# Residue replacements in a nanobody designed against the thioesterase YigI

The target was the medium/long-chain acyl-CoA thioesterase YigI from Alphaproteobacteria.

Target sequence: MIEQFSRGPRQPQTQSQAEFDARVRQTLDGQHFAKTLGIEPVSIEYGCVSLRLPVRPPVFQQYGYVHGGAISALMDTATGMCSVTLLGPDEMALTSELKINFLSPGEGDYLIATARVIKDGRRLLIMEAEATAVFPSGDTRDVAHMTTTYIRFPRTSGD

Starting nanobody, numbered sequentially along the chain: QVQLVESGGGLVQAGGSLTLSCVASGRTYGVHAMGWFRQAPGKEREFVAAINPLIDTTNYADSVKGRFTISRDDAKNTVYLQMNSLKPEETAVYYCAAGIRISGTTRAEGYNYWGQGTQVTVSS

Computed backbone of the complex, before any changes:
Amino acid sequence: MIEQFSRGPRQPQTQSQAEFDARVRQTLDGQHFAKTLGIEPVSIEYGCVSLRLPVRPPVFQQYGYVHGGAISALMDTATGMCSVTLLGPDEMALTSELKINFLSPGEGDYLIATARVIKDGRRLLIMEAEATAVFPSGDTRDVAHMTTTYIRFPRTSGD
Amino acid sequence: QVQLVESGGGLVQAGGSLTLSCVASGRTYGVHAMGWFRQAPGKEREFVAAINPLIDTTNYADSVKGRFTISRDDAKNTVYLQMNSLKPEETAVYYCAAGIRISGTTRAEGYNYWGQGTQVTVSS
């Protein structure tokens, strides 16, 4: 049965901004890889999360640009945090697949990734992210675009 | 799903000042950039100013730098364009725009939502 597609969250926001902020920050704090890379939150909204990655030598590839794996980690973490804002307390989601198109080398002062929900389905979360280089001048440059699919696991009572 | 409503347009003498307002309503989640564009009769729509709080930037067209100031009030979902020392050639319909992208804020293609426009007429 095919229904008309609806973008964005499928339900009204029921948690306060402080609750989303705390859940996202707690989840991010438990991600040792993100901490190692220096990934930090910039904006946390229901169905839309922005994170940043400092441009510094530990994340470089051999030519002095940000390694594609670090860009991927930034964007994957952003979509993961975005999913946290959509899940109820008894739900979880895992990445099923992602696709990244690298548009320009990662450089500048920091990269910022914004993730947003495209389709908030019962079983599948379809998300997209974009990563942008931000230079000390304030100039910007598109670095990458990503789409992801998360599998949603609504919990049911055991017995 | 985002609605933008401009106000503050009108007739003003050259050298005068005017403040435009744009109120955003509806589902505004993920809207980061707000901008102003203008279109004079017989000309293409051109960029005027943009503000992106996500990366703490403002951008201005060269023709308005030092005379126009863009600002925002997050509590009211409102962006303002303060226009000082207005010139007759700045007569145009001014459009508010809102975008979800981090970059591309100086081009119309970087914006997802548009207002209906407000007329600004600068008399000599």

All structures and outcomes described here were computed predictions, not experimental measurements.

## Trial 1

The replacements Tyr29Asn, His32Val and Ile55Gln were together predicted to be severely damaging to the starting design, which remained the running best. Originally, Tyr29 and His32 in the binder's CDR1 lay against target Pro9 and Thr114, respectively, while Ile55 in CDR2 met target Ile112. The variant could not be placed reliably on the target. Losing two rings and a hydrophobic contact may have removed too much packing.

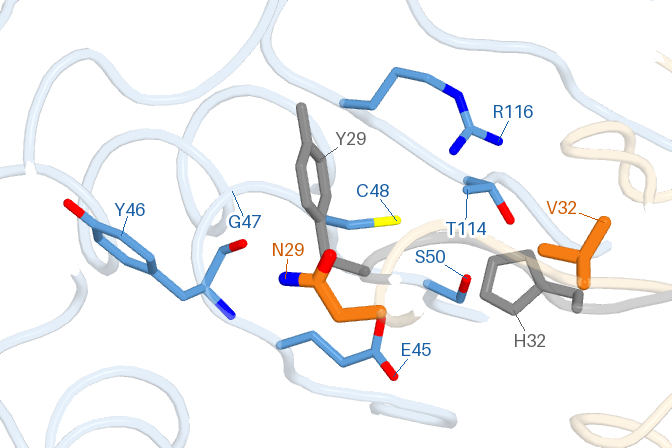
Tyr29Asn and His32Val are overlaid on the earlier pose near target Glu45 and Thr114, with old side chains gray, new ones orange and target residues blue. Throughout, dashed lines are the polar contacts of just the one model drawn; only those that persist from model to model count as bonds in the text.

## Trial 2

Arg27Gly, Arg101Gln and Ile102Val were predicted to be tolerated, but brought no gain and were not kept. In CDR3, Arg101 had formed salt bridges with target Glu130 and Asp142, whereas glutamine only grazed Glu130. Val102 preserved packing against target Ile112 and Thr132 but lost a backbone hydrogen bond to Glu130. In CDR1, Gly27 gave up marginal contacts with target Arg7 and Pro9. The contacts did not explain why these losses cost so little.

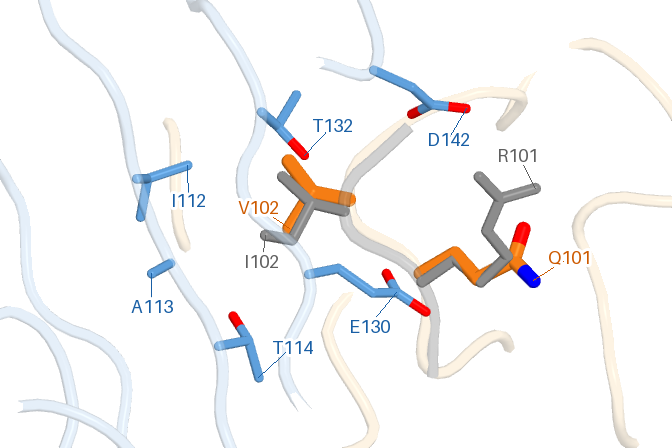
Ile102Val and Arg101Gln are shown with target Ile112, Glu130, Thr132 and Asp142.

## Trial 3

A variant carrying Arg27Gly, His32Thr and Thr57His came out behind in the prediction. Thr32 only brushed target Thr114 and Arg116, where histidine had rested against Thr114. His57 in CDR2 retained contact with target Gly138, and Gly27 again made no lasting contact. Elsewhere, binder Tyr29 gained target Cys48, but binder Leu54 lost target Ser50 and Ile112, and binder Ile102 lost its backbone hydrogen bond. Looser packing across the target's strands was a plausible cause.

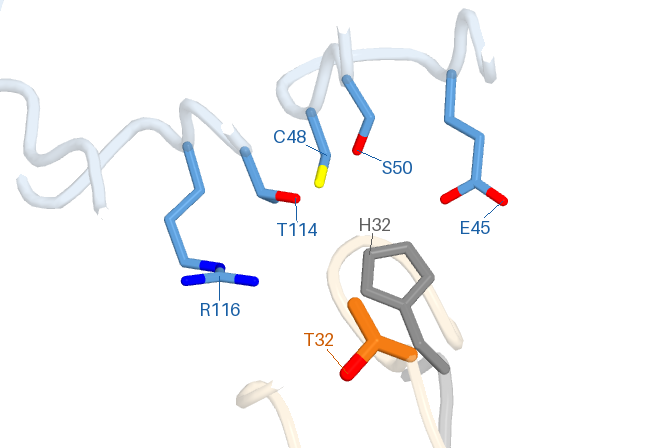
His32Thr is shown with target Glu45, Thr114 and Arg116.

## Trial 4

Gly30Tyr with Leu54Asn was computed to be strongly unfavorable. The backbone of CDR1 Gly30 had hydrogen-bonded to target Glu45 and Arg116, and CDR2 Leu54 had covered target Val42, Ser50 and Ile112. No dependable binding arrangement emerged. A bulky ring may have obstructed the backbone's approach, or asparagine may have suited the largely nonpolar patch poorly.

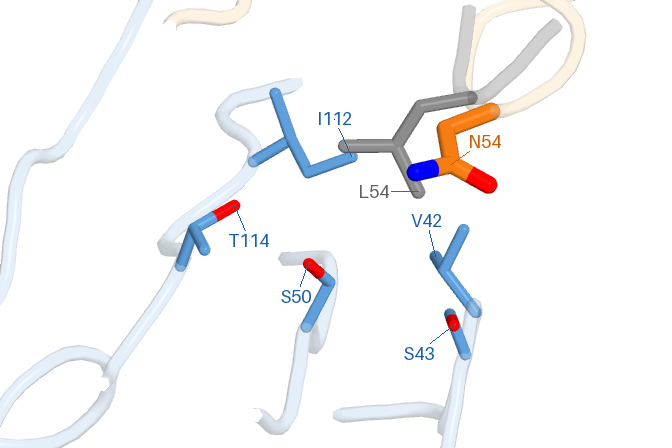
Leu54Asn is shown with target Val42, Ser50 and Ile112.

## Trial 5

Pro53Lys and Glu109Asp were predicted to be advantageous, and both entered the running best. Pro53 in CDR2 had made no consistent contact, but the long, positively charged lysine formed a salt bridge with target Glu45. CDR3 position 109 had no stable partner before or after, so the bridge was the likelier cause, although it was not tested alone. The gain came despite binder Ile55 leaving target Ile112 and binder Ile102 losing its backbone hydrogen bond to target Glu130.

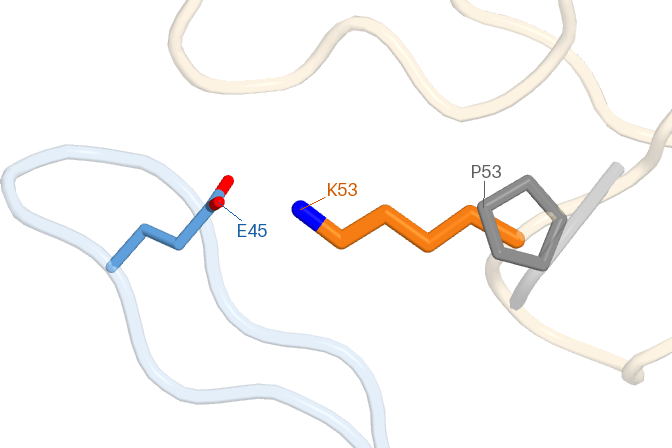
Pro53Lys is shown with target Glu45.

## Trial 6

Adding Gly30Trp, Leu54Gln and Ser103His put the design far behind the new running best in the prediction. Gly30 had supplied backbone hydrogen bonds, Leu54 nonpolar packing, and CDR3 Ser103 a hydrogen bond to target Asp142. The variant had no convincing placement. Crowding by the two new rings and greater polarity at position 54 were possible causes that could not be separated.

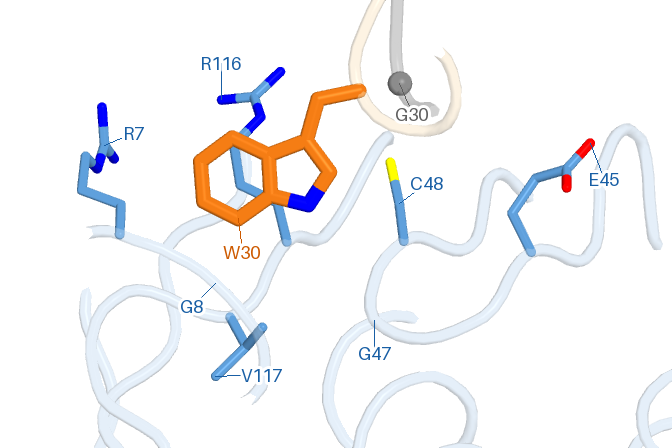
Gly30Trp is shown with target Glu45, Cys48 and Arg116.

## Trial 7

Tyr29Val, Arg101Pro and Ile102Met were computed to be highly unfavorable. Val29 kept contact with target Glu45 but lost Pro9, while Met102 still lay against target Ile112 and Thr132. Pro101 forfeited the salt bridges to target Glu130 and Asp142, and binder Gly30 lost its hydrogen bond to target Arg116. Because losing those bridges had been tolerated in trial 2, proline's backbone constraint or the weakened CDR1 contacts seemed better explanations.

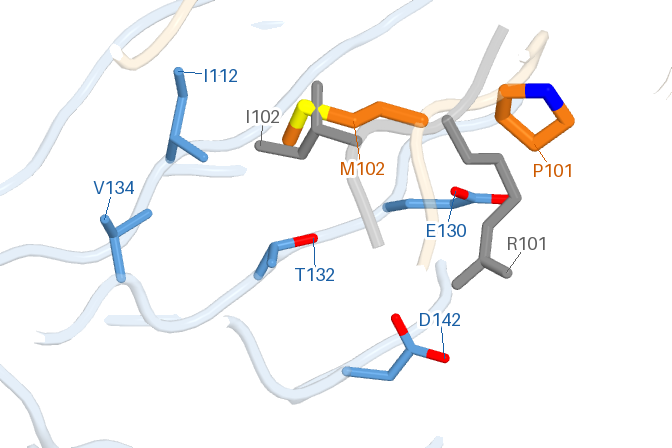
Ile102Met and Arg101Pro are shown with target Ile112, Glu130, Thr132 and Asp142.

## Trial 8

The combination of Leu54Ile, Ile55Asn and Ser103Asn was predicted to be very damaging. In the running best, Leu54 and Ile55 formed a hydrophobic pair that reached target Val42, Ile112 and Val134, and binder Ser103 bonded to target Asp142. The new contacts were unknown because the modelled complex was unreliable. An amide may have been a poor substitute for the hydrocarbon at position 55, the hydroxyl at position 103, or both.

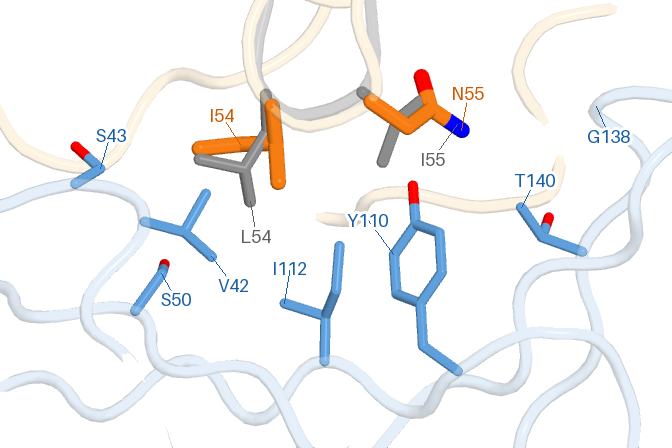
Leu54Ile and Ile55Asn are shown with target Val42, Ser50, Tyr110 and Ile112.

## Trial 9

With Gly30Ala and Ile102Val, the design came out behind in the prediction. Ala30 lost glycine's backbone hydrogen bonds to target Glu45 and Arg116, making only glancing contact with Cys48 and Arg116. Val102 maintained packing against target Ile112 and Thr132, as in the tolerated variant of trial 2. This pointed to binder position 30, where even a methyl group may have disturbed the backbone's fit.

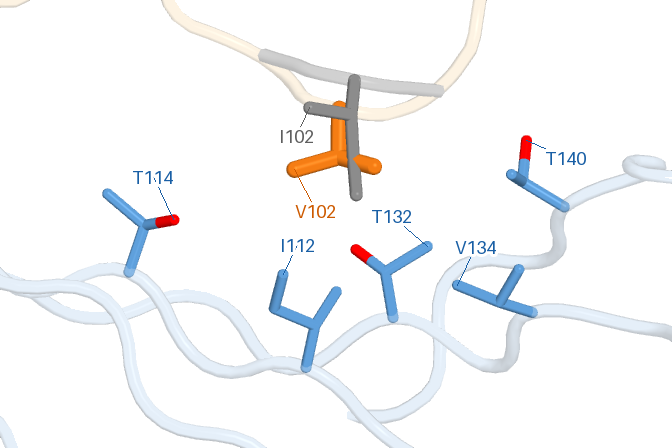
Ile102Val is shown with target Ile112, Thr132 and Val134.

## Trial 10

Tyr29Lys, Ser103Val and Gly104Ser were computed to be sharply unfavorable. Tyr29 had rested on target Pro9 and Glu45, Ser103 had bonded to target Asp142, and CDR3 Gly104 had skimmed target Thr140. No trustworthy pose was found for the variant. Removal of the aromatic ring or of the hydroxyl at position 103 could have been responsible.

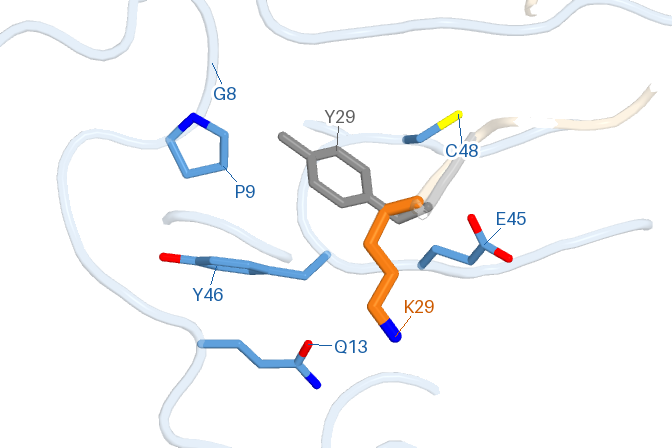
Tyr29Lys is shown with target Pro9, Glu45 and Tyr46.

## Trial 11

Leu54Ile, Ser103Thr and Asn112Asp came out about level with the running best in the prediction and were not carried forward. Ile54 kept target Ile112 but lost Val42 and Ser50. Thr103 preserved the hydrogen bond to target Asp142 and added packing against Thr132, Thr140, Arg141 and Asp142. Binder His32 gained a hydrogen bond to target Glu45, while binder position 112, in CDR3, still had no regular contact. The gains may have offset the thinner CDR2 packing.

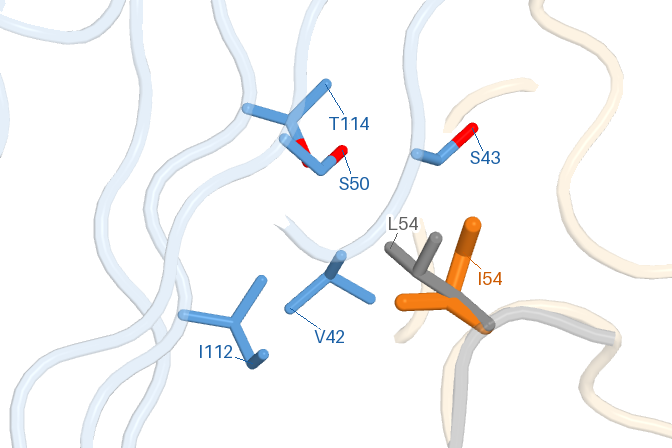
Leu54Ile is shown with target Val42, Ser50 and Ile112.

## Trial 12

Together, Gly30Thr, Ile55Val and Ile100Ala were predicted to be severely damaging. Gly30 and CDR3 Ile100 had both held target Arg116 through backbone hydrogen bonds, with Ile100 also packing against it, and binder Ile55 had touched target Val134. The variant could not be positioned with confidence. Branching at position 30 and truncation at position 100 may have disrupted the fit around Arg116, although the shorter Val55 could also have contributed.

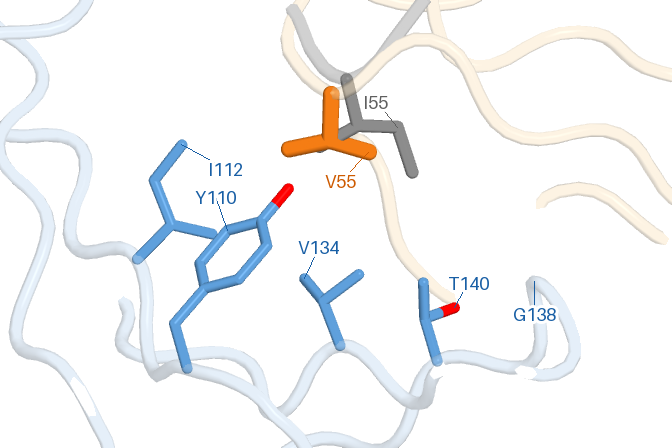
Ile55Val is shown with target Tyr110, Ile112 and Val134.

## Trial 13

Tyr29Asn, Leu54Gln and Ile102Gln left the design far behind in the prediction. The original side chains had provided packing from all three CDRs, against target residues including Pro9, Val42, Ile112 and Thr132. With polar amides in their place, no credible complex was obtained. Amides are costly to bury without hydrogen-bond partners, which may explain the result.

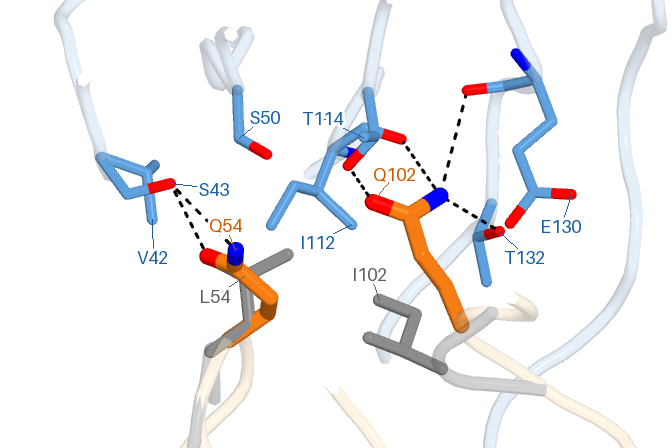
Ile102Gln and Leu54Gln are shown with target Val42, Ser50, Ile112 and Thr132.

## Trial 14

The pair Ile100Phe and Arg101Tyr was computed to be strongly unfavorable. Ile100 had engaged target Arg116, and Arg101 had paired with target Glu130 and Asp142. The variant's placement was too uncertain to assign contacts. Given trial 2, a poor fit of the adjacent rigid rings seemed more likely than charge loss alone.

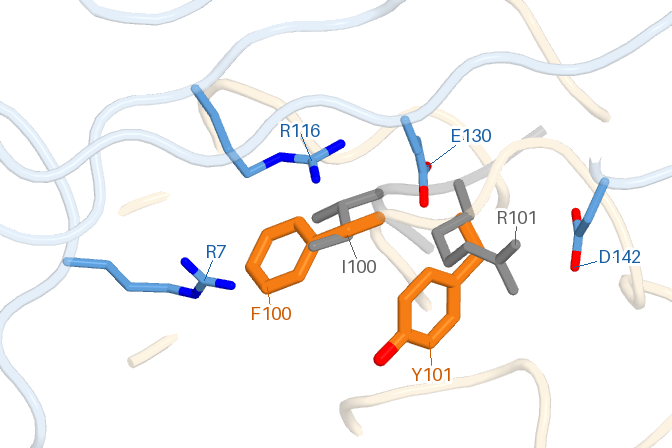
Ile100Phe and Arg101Tyr are shown with target Arg116, Glu130 and Asp142.

## Trial 15

Ser103Thr, Gly104Lys and Asn112Asp were predicted to be advantageous and joined the running best. Thr103 again kept serine's hydrogen bond to target Asp142 while adding packing along Thr140, Arg141 and Asp142. Lys104 exchanged glycine's faint contact with target Thr140 for one with Asp142, without a salt bridge. Binder Asp112 had no consistent partner, and binder Arg101 lost its packing against target Glu130.

Unlike in trial 11, Leu54 was retained, so threonine's extra packing may have come without a cost in CDR2. Longer-range attraction between Lys104 and the target's acidic residues was also possible.

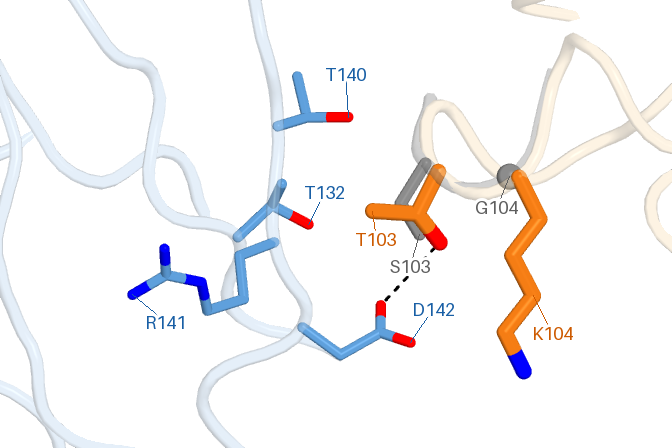
Ser103Thr and Gly104Lys are shown with target Thr132, Thr140, Arg141 and Asp142.

## Final design and target preferences

The best design overall carried Pro53Lys, Ser103Thr, Gly104Lys, Glu109Asp and Asn112Asp. It came out far ahead of the start in the prediction, and its interface was modelled with moderate confidence.

Final sequence: QVQLVESGGGLVQAGGSLTLSCVASGRTYGVHAMGWFRQAPGKEREFVAAINKLIDTTNYADSVKGRFTISRDDAKNTVYLQMNSLKPEETAVYYCAAGIRITKTTRADGYDYWGQGTQVTVSS

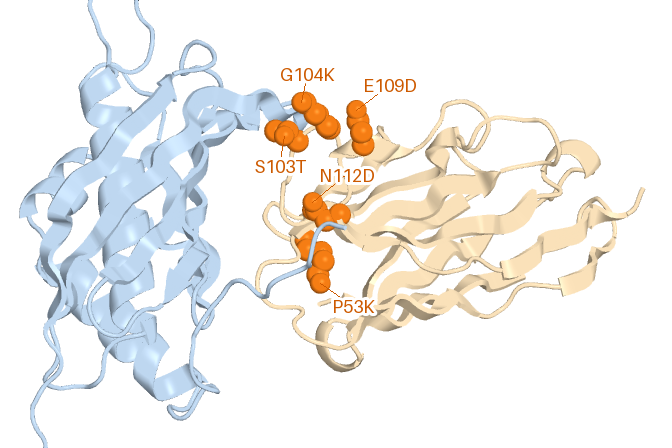
The final complex is shown with the target pale blue, the binder pale orange and the side chains that differ from the start as orange spheres.

The predictions favored glycine at binder position 30, whose backbone bonded to target Glu45 and Arg116, with binder Ile100 also engaging Arg116. They favored aromatic or aliphatic packing around this core. In the final model, binder Tyr29 met target Pro9 and Gly47, Leu54 met target Ser50 and Ile112, Ile55 met target Tyr110 and Val134, and Ile102 met target Thr132.

Near target Asp142, the favored residue at binder position 103 was small and hydroxyl-bearing, with threonine adding packing. Both improvements also placed a lysine near a target carboxylate, although neither lysine was among the final model's principal contacts. Binder Arg101 retained a salt bridge to target Glu130, but glutamine was tolerated there in one combination.

The predictions argued against any side chain at position 30, polar amides at the packing positions, removal of the hydroxyl at 103, proline at 101 and paired aromatics at 100 and 101. Because every trial combined replacements, these preferences for individual positions remained inferences.